Interviewer: Which surface of the target does the binder cover?

Designer: Mostly the strands of a dodecin domain-containing protein from a Bacillota bacterium, plus the edge of a helix. All structures and outcomes here come from computation, not from binding measurements.

Interviewer: The target is: MTVVKIIELLGESNTSWEDAVKNAVKSASSTVDNITGVEVLNMTAGVHDGDLTEYKANVQVAFAVKGTTER

The starting antibody Fv is: VH: QVQLQQSGSELVRPGASVKLSCKASGYTFTDYYMHWVKQRPGQGLEWIGTIDIEYDITYYDEKFKNKATLTVDTSSSTAFMQLSSLTSEDSAVYFCTRSEDTYSFADGFDYWGQGTLVTVSA VL: QAVVTQESALTTSPGETVTLTCRSSTGAVLRGNYANWVQEKPDHFFTGLIGDTNNRLPGVPARFSGSLIGHKAALTITGAQTEDESVYFCALLFGLTLVFGGGTKLTVL

In silico complex, binder last:
């Protein structure tokens, strides 16, 4: 049986929320294999002089691992 | 009683390697992440890396990716960190600390080992 | 690489309320940074105080609380005691990288 493990992390970008999500997935992919999906929990940004800045996305990244029942 | 008991101090030559240990007791070893942290005199703490013991997944700070290797022996409930190619910059106290296996892999560092002093000297 | 900044030193008196702060170089500190607070007492005696921004870890006295204030993580000690004289570190999670602040030396006189 394949088990899905979830890790939650914050992605950041100076460009956009989409880029923040992509950066989070890239960061996770450098360490864990078999990423199967991402869920965006929330998006935030700073505001400076009326402009959006400091885009951040809190995400959950799902990846497949061997379950103990597969042994 | 949760305890993290670390191995004794090390005096080593530059270029050598050292393997530090952290023996856990009083809890289910595989239910927790194990982290390793460096403290140099007059400096703060540096996170080295984390091991997800259940699935044998390691997370490293980029600075330590080619310096430290994290392993475990689940039969003895012991975590290990090997430091390679030692230089004077590796002279520090090294700590192990645990956190509960939740969605965040690095959150809630409730118990800490007593630290292991590593001195790299000619 | 993100830099986490804390006050280098603070002084308080027994019974006073003191707040330590933890700032990120990348902007506001959010719940997704999983702010943690750790206490170091003499001879490298570390204990965890706060996880996930405001969750007091088991056995930690109720006078310690964590929060987000003014885009920073904060550790508040309500009614400081002489044994609270310690170095306090915060840690923030950026992606899969944990970054500690430089630590705040709290003196209780």
């Amino acid at each position: 049986m394949t088990v899905v493990k979830i890790i939650e992390l914050l992605g950041e970008s100076n460009t956009s929320w989409e880029d923040a999500v992509k950066n989070a997935v890239k960061s996770a992919s450098s360490t864990v294999d078999n990423i199967t999906g991402v869920e965006v929990l929330n998006m935030t940004a700073g505001v400076h002089d009326g402009d959006l800045t400091e885009y951040k996305a809190n995400v959950q990244v799902a990846f497949a691992v061997k379950g103990t029942t597969e042994r | 009683q949760v305890q993290l008991q670390q191995s004794g101090s090390e005096l080593v030559r530059p270029g050598a390697s050292v393997k530090l240990s952290c023996k856990a007791s009083g809890y289910t070893f595989t239910d927790y992440y194990m982290h390793w942290v460096k403290q140099r005199p007059g400096q703060g703490l540096e996170w080295i890396g984390t091991i997800d013991i259940e699935y044998d997944i390691t997370y490293y700070d980029e600075k330590f990716k080619n310096k430290a290797t994290l392993t475990v022996d689940t039969s003895s409930s012991t975590a290990f960190m090997q430091l390679s190619s030692l230089t004077s910059e590796d002279s520090a106290v090294y700590f192990c600390t645990r956190s509960e296996d939740t969605y965040s892999f690095a959150d809630g560092f409730d118990y800490w080992g007593q630290g292991t002093l590593v001195t790299v000297s000619a | 690489q993100a830099v986490v900044t804390q006050e280098s030193a603070l002084t308080t008196s027994p019974g006073e309320t003191v707040t330590l702060t933890c700032r990120s170089s990348t902007g506001a500190v959010l719940r997704g940074n999983y702010a943690n607070w750790v206490q170091e007492k003499p001879d490298h005696f570390f204990t965890g105080l706060i996880g996930d921004t405001n969750n007091r870890l088991p056995g930690v006295p109720a006078r310690f609380s964590g929060s987000l204030i003014g885009h920073k993580a904060a550790l508040t000690i309500t009614g400081a005691q002489t044994e609270d004289e310690s170095v306090y570190f915060c840690a923030l999670l950026f992606g899969l990288t944990l970054v500690f602040g430089g630590g705040t030396k709290l003196t209780v006189l």

How do we name residues?

Designer: HC and LC mark the antibody's heavy and light chains, each numbered sequentially. Unmarked residues are the target's. Each round is compared with the template, the best design so far.

Interviewer: We begin with HC D52S. The aspartate, in CDR-H2, forms a salt bridge with Lys5.

Designer: That is predicted to destabilize the complex. No reliable pose emerges, but losing the charge that pairs with Lys5 is a plausible cause.

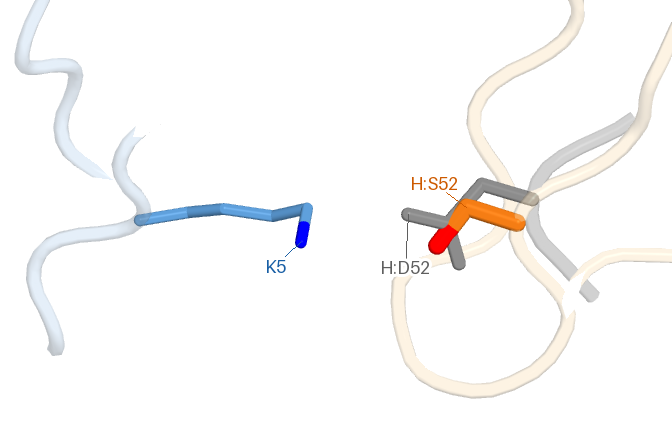
HC D52S near Lys5, with the old side chain gray, the new one orange and target residues blue. Throughout, dashed lines are the polar contacts of just the one model drawn; some don't hold up in repeat predictions, and the text doesn't count them.

Interviewer: What about HC D52S+D101N? HC Asp101, in CDR-H3, also pairs with Lys5.

Designer: The predicted loss is large, again without a dependable pose. It exceeds that of HC D52S alone, suggesting both charges matter.

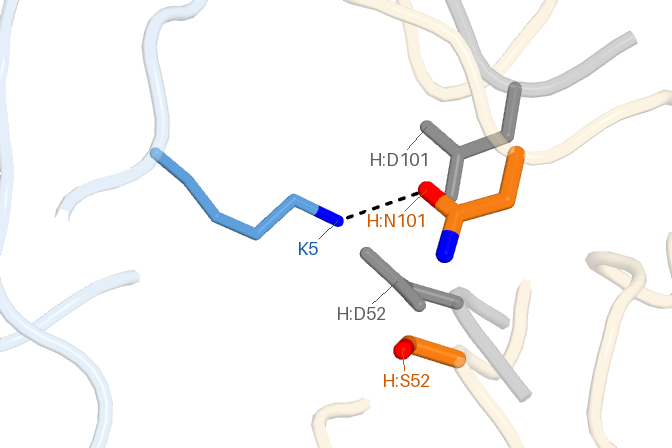
HC D52S+D101N near Lys5.

Interviewer: HC I57T replaces a CDR-H2 isoleucine resting against Phe63.

Designer: Predicted binding is reduced. The pose is uncertain, though a smaller, polar threonine probably suits the aromatic ring less well.

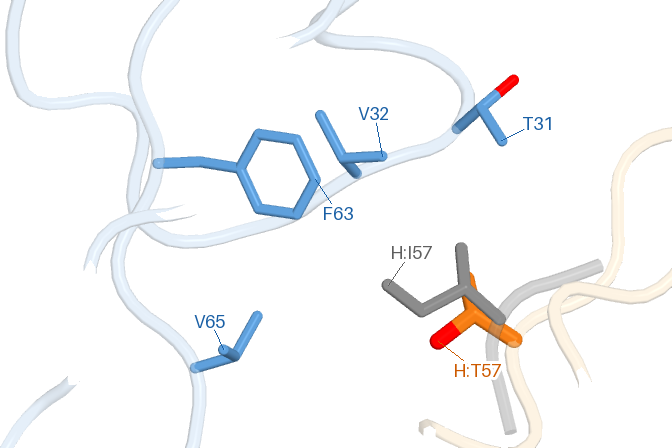
HC I57T laid onto the template's pose, with Thr31, Val32, Phe63 and Val65.

Interviewer: In CDR-L1, LC Thr26 hydrogen-bonds to Glu12. What does LC T26R do?

Designer: It gives a predicted gain and becomes the template. Arginine lies against Glu12, forms a salt bridge with it and adds a backbone hydrogen bond to Lys56. Complementing the acid's charge probably helps.

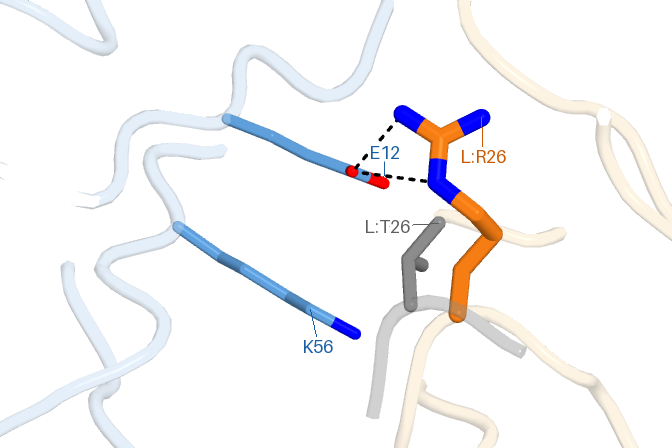
LC T26R with Glu12 and Lys56.

Interviewer: Next is HC Y103F + LC G32N. The CDR-H3 tyrosine contacts Ile6 and Gln60 and bonds backbone to backbone with Glu8. The glycine grazes Leu10 and Asn58.

Designer: Predicted binding falls sharply. Phenylalanine keeps Ile6 and the backbone bond but loses Gln60, while asparagine presses against Leu10 and Asn58. Either the missing hydroxyl or crowding at the glycine site could be responsible.

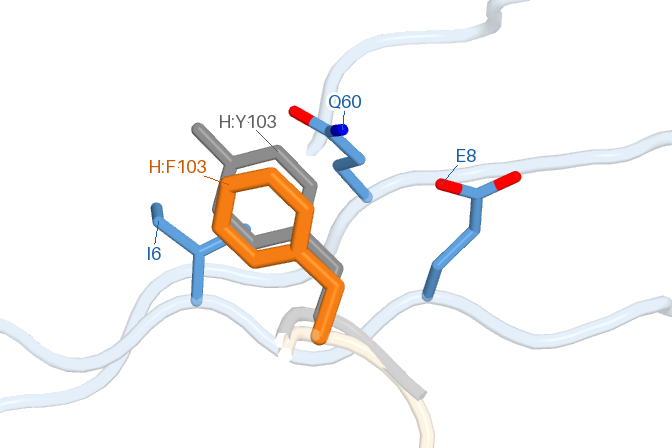
HC Y103F with Ile6, Glu8 and Gln60.

Interviewer: And LC G27Y, where glycine only brushes Glu54 and Lys56?

Designer: A large predicted loss. Tyrosine meets Glu12 and Lys56, but LC Arg26 loses its salt bridge and backbone bond, and LC Leu96 leaves Leu9. The ring seems to displace more useful contacts.

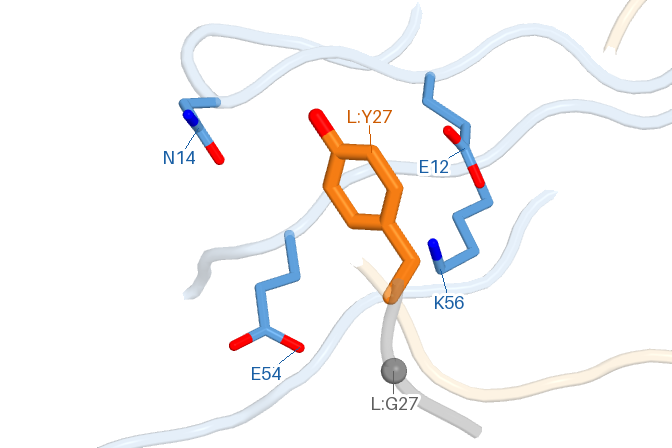
LC G27Y with Glu12, Asn14, Glu54 and Lys56.

Interviewer: Consider HC Y55L + LC L96T. The tyrosine covers Lys5 and Val65, and the CDR-L3 leucine sits against Ile7, Leu9 and Ala28.

Designer: Together they are predicted to destabilize the complex severely, leaving no trustworthy pose. Both shrink side chains that bury nonpolar surface, but their effects cannot be separated.

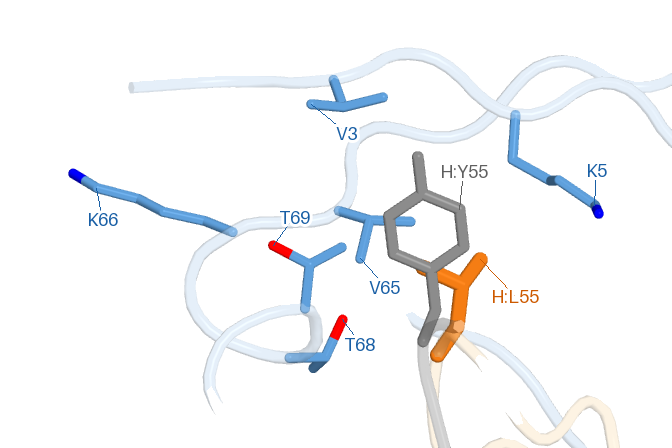
HC Y55L with Val3, Lys5, Val65, Lys66, Thr68 and Thr69.

Interviewer: How about HC Y33A+Y103R? HC Tyr33, in CDR-H1, hydrogen-bonds to Lys5, and HC Tyr103 touches Ile6, Glu8 and Gln60.

Designer: Predicted binding is reduced. Alanine makes no lasting contact. Arginine keeps the backbone bond and forms a salt bridge with Glu8, but gives up Ile6 and Gln60. Elsewhere, LC Tyr34 bonds to Asn58, while contacts with Val32 and Ile7 disappear. The combined losses may outweigh the new bonds.

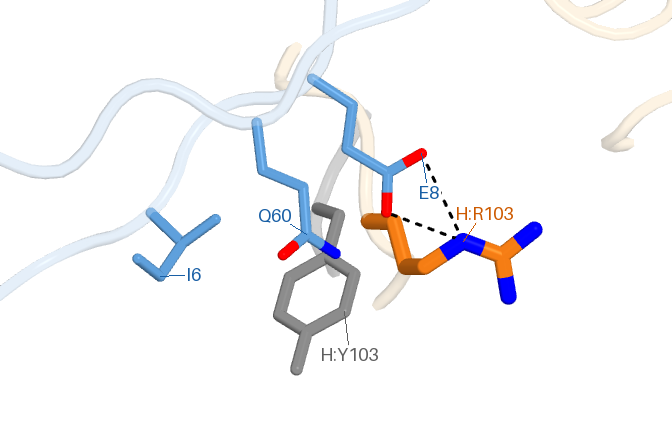
HC Y103R with Ile6, Glu8 and Gln60.

Interviewer: LC N33K changes an asparagine that scarcely reaches Leu10.

Designer: The result is a predicted loss. Lysine pairs with Glu8 and LC Tyr34 bonds to Asn58, but LC Ala28 loses its backbone hydrogen bond to Lys56. Reaching the acid may pull the loop out of position.

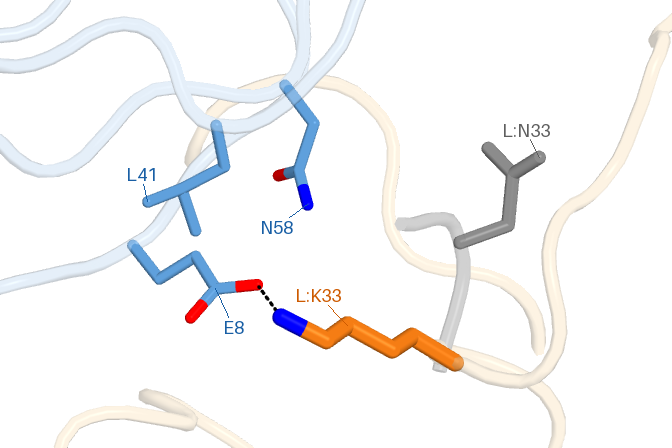
LC N33K, with the old binder laid onto the new pose, near Glu8, Leu41 and Asn58.

Interviewer: What if HC D52Q replaces that aspartate bridging to Lys5?

Designer: It is predicted to destabilize the complex. Glutamine hardly reaches Lys5, and HC Tyr33 loses its bond there, although HC Tyr59 picks up Ile7. As with serine, polarity seems a poor substitute for charge.

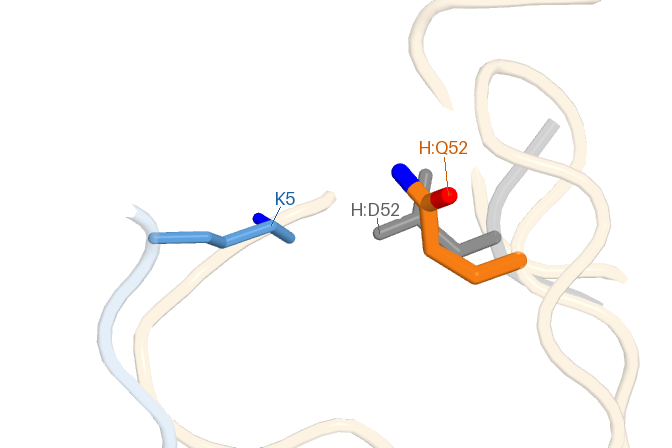
HC D52Q near Lys5.

Interviewer: Then LC L96W, at the leucine touching Ile7, Leu9 and Ala28?

Designer: Predicted binding is greatly reduced. Tryptophan keeps those partners, adds Ser27 and Thr31, and hydrogen-bonds to the Ser27 backbone, while HC Tyr59 loses Val32. The contacts alone don't explain so large a drop, though the ring may be too bulky.

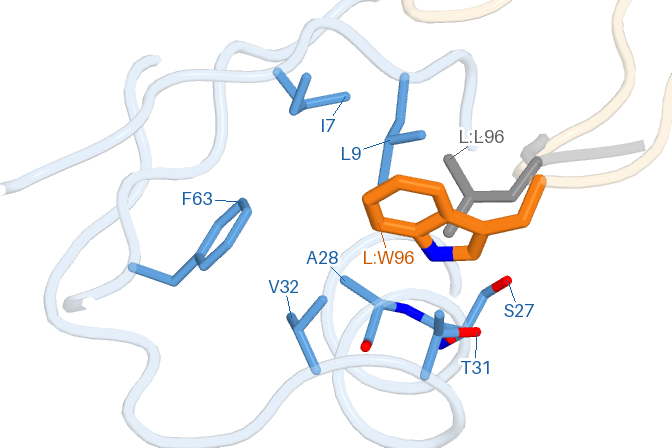
LC L96W with Ile7, Leu9, Ser27, Ala28, Thr31, Val32 and Phe63.

Interviewer: LC L30F alters a leucine lying against Thr44 and Lys56.

Designer: That brings a predicted loss. Phenylalanine retains only Lys56, and the backbone bond from LC Ala28 to Lys56 disappears. The larger ring probably shifts the loop.

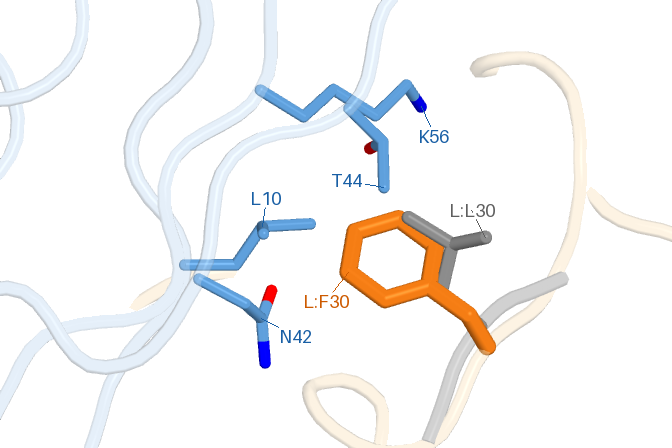
LC L30F with Leu10, Asn42, Thr44 and Lys56.

Interviewer: What happens with LC G32R, at the glycine skimming Leu10 and Asn58?

Designer: The predicted loss is large. Arginine pairs with Glu8 and contacts Asn58, but LC Tyr34 no longer rests on Glu8. Both designs replacing this glycine fare badly, so the loop may need its small size or flexibility.

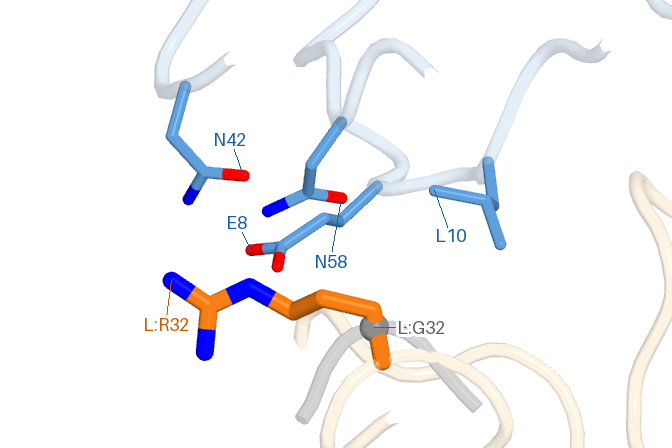
LC G32R with Glu8, Leu10, Asn42 and Asn58.

Interviewer: Take LC A28R. The alanine makes a backbone hydrogen bond to Lys56.

Designer: It is predicted to stabilize the complex and is carried forward. Arginine keeps that bond, hydrogen-bonds to Thr44 and lies along Ala45 and Glu54. It also engages Glu54 through a salt bridge and backbone hydrogen bonds. Its length and charge apparently recruit surface that alanine cannot reach.

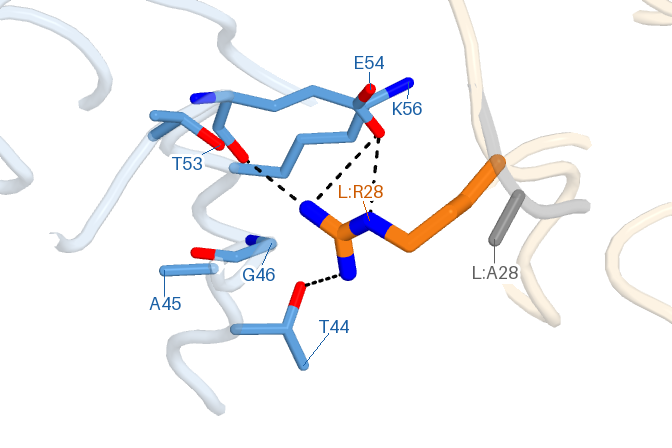
LC A28R with Thr44, Ala45, Gly46, Thr53, Glu54 and Lys56.

Interviewer: Now LC L30V+Y34R. In this template the leucine touches Leu10 and Lys56, and the tyrosine rests on Glu8 and hydrogen-bonds to it.

Designer: Predicted binding is improved, and both substitutions join the template. Valine keeps both contacts, and the new arginine forms a salt bridge with Glu8. LC Arg28 gains packing against Gly46 and Lys56, while HC Asp56 loses touch with Arg71. The charge pair or a closer loop fit could explain it, so neither substitution gets sole credit.

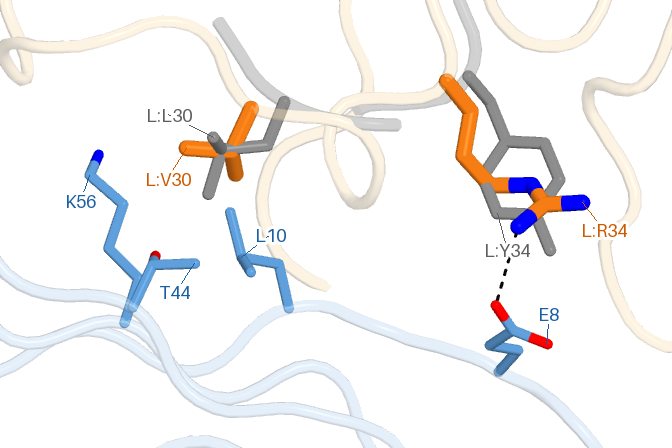
LC L30V+Y34R with Glu8, Leu10, Thr44 and Lys56.

Interviewer: And LC G27K? The glycine now just grazes Glu54.

Designer: Predicted binding is essentially unchanged, so the template stays. Lysine settles against Glu54, while LC Arg28 loses its packing and a backbone bond there but gains packing on Thr44. The neighbors seem to trade contacts.

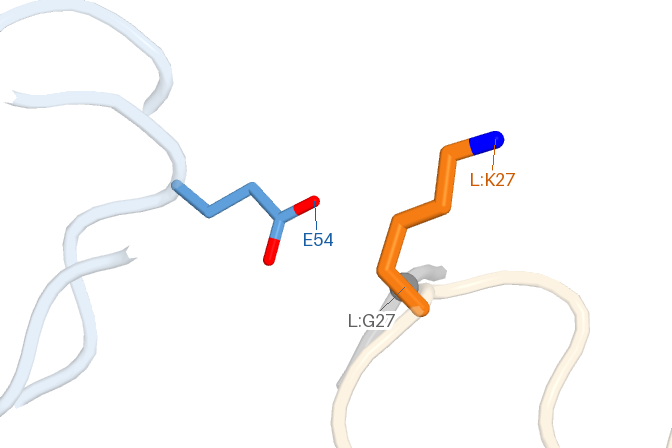
LC G27K near Glu54.

Interviewer: LC R28E replaces the arginine spanning Thr44, Ala45, Gly46, Glu54 and Lys56.

Designer: That gives a predicted loss. Only the backbone bond to Lys56 survives. Glutamate is shorter and probably repelled by Glu54.

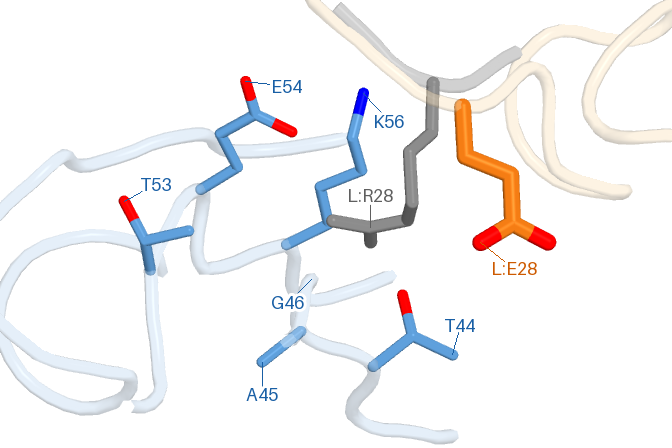
LC R28E with Thr44, Ala45, Gly46, Thr53, Glu54 and Lys56.

Interviewer: Which design comes out best?

Designer: The one carrying LC T26R+A28R+L30V+Y34R, with a confidently modelled interface and a large predicted gain over the start: VH: QVQLQQSGSELVRPGASVKLSCKASGYTFTDYYMHWVKQRPGQGLEWIGTIDIEYDITYYDEKFKNKATLTVDTSSSTAFMQLSSLTSEDSAVYFCTRSEDTYSFADGFDYWGQGTLVTVSA VL: QAVVTQESALTTSPGETVTLTCRSSRGRVVRGNRANWVQEKPDHFFTGLIGDTNNRLPGVPARFSGSLIGHKAALTITGAQTEDESVYFCALLFGLTLVFGGGTKLTVL

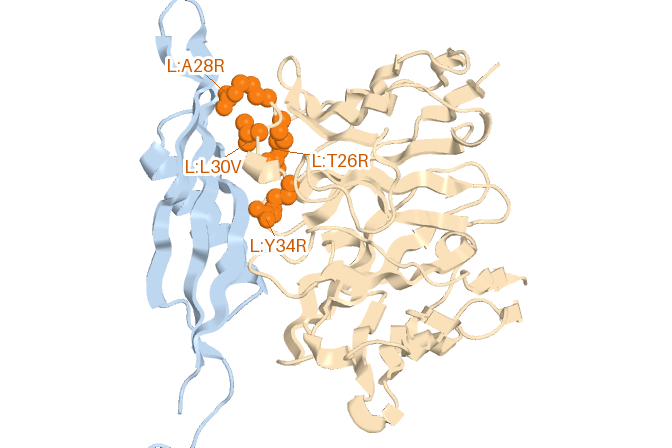
The final complex, with the target pale blue, the binder pale orange and side chains differing from the start as orange spheres.

Interviewer: So what does this target want from a binder?

Designer: The predictions favor opposite charges in particular places. HC Asp52 and HC Asp101 pair with Lys5. LC Arg26, LC Arg28 and LC Arg34 meet Glu12, Glu54 and Glu8 respectively, though the last is favored only as tested, alongside LC Val30.

They also favor keeping the packing: HC Tyr55 on Lys5 and Val65, HC Ile57 on Phe63, and HC Tyr103 on Ile6 and Gln60, with its backbone bond to Glu8. Moderately sized aliphatic side chains suit LC Val30 against Leu10 and Lys56, and LC Leu96 against Ile7, Leu9 and Ala28.

They argue against neutralizing the Lys5 partners, placing an acid at LC 28, replacing LC Gly32, or putting aromatic rings at LC 27, 30 or 96. A new salt bridge is no guarantee: designs reaching Glu8 from LC 32, LC 33 or HC 103 all show predicted losses. Added charge seems to help most where the surrounding contacts survive.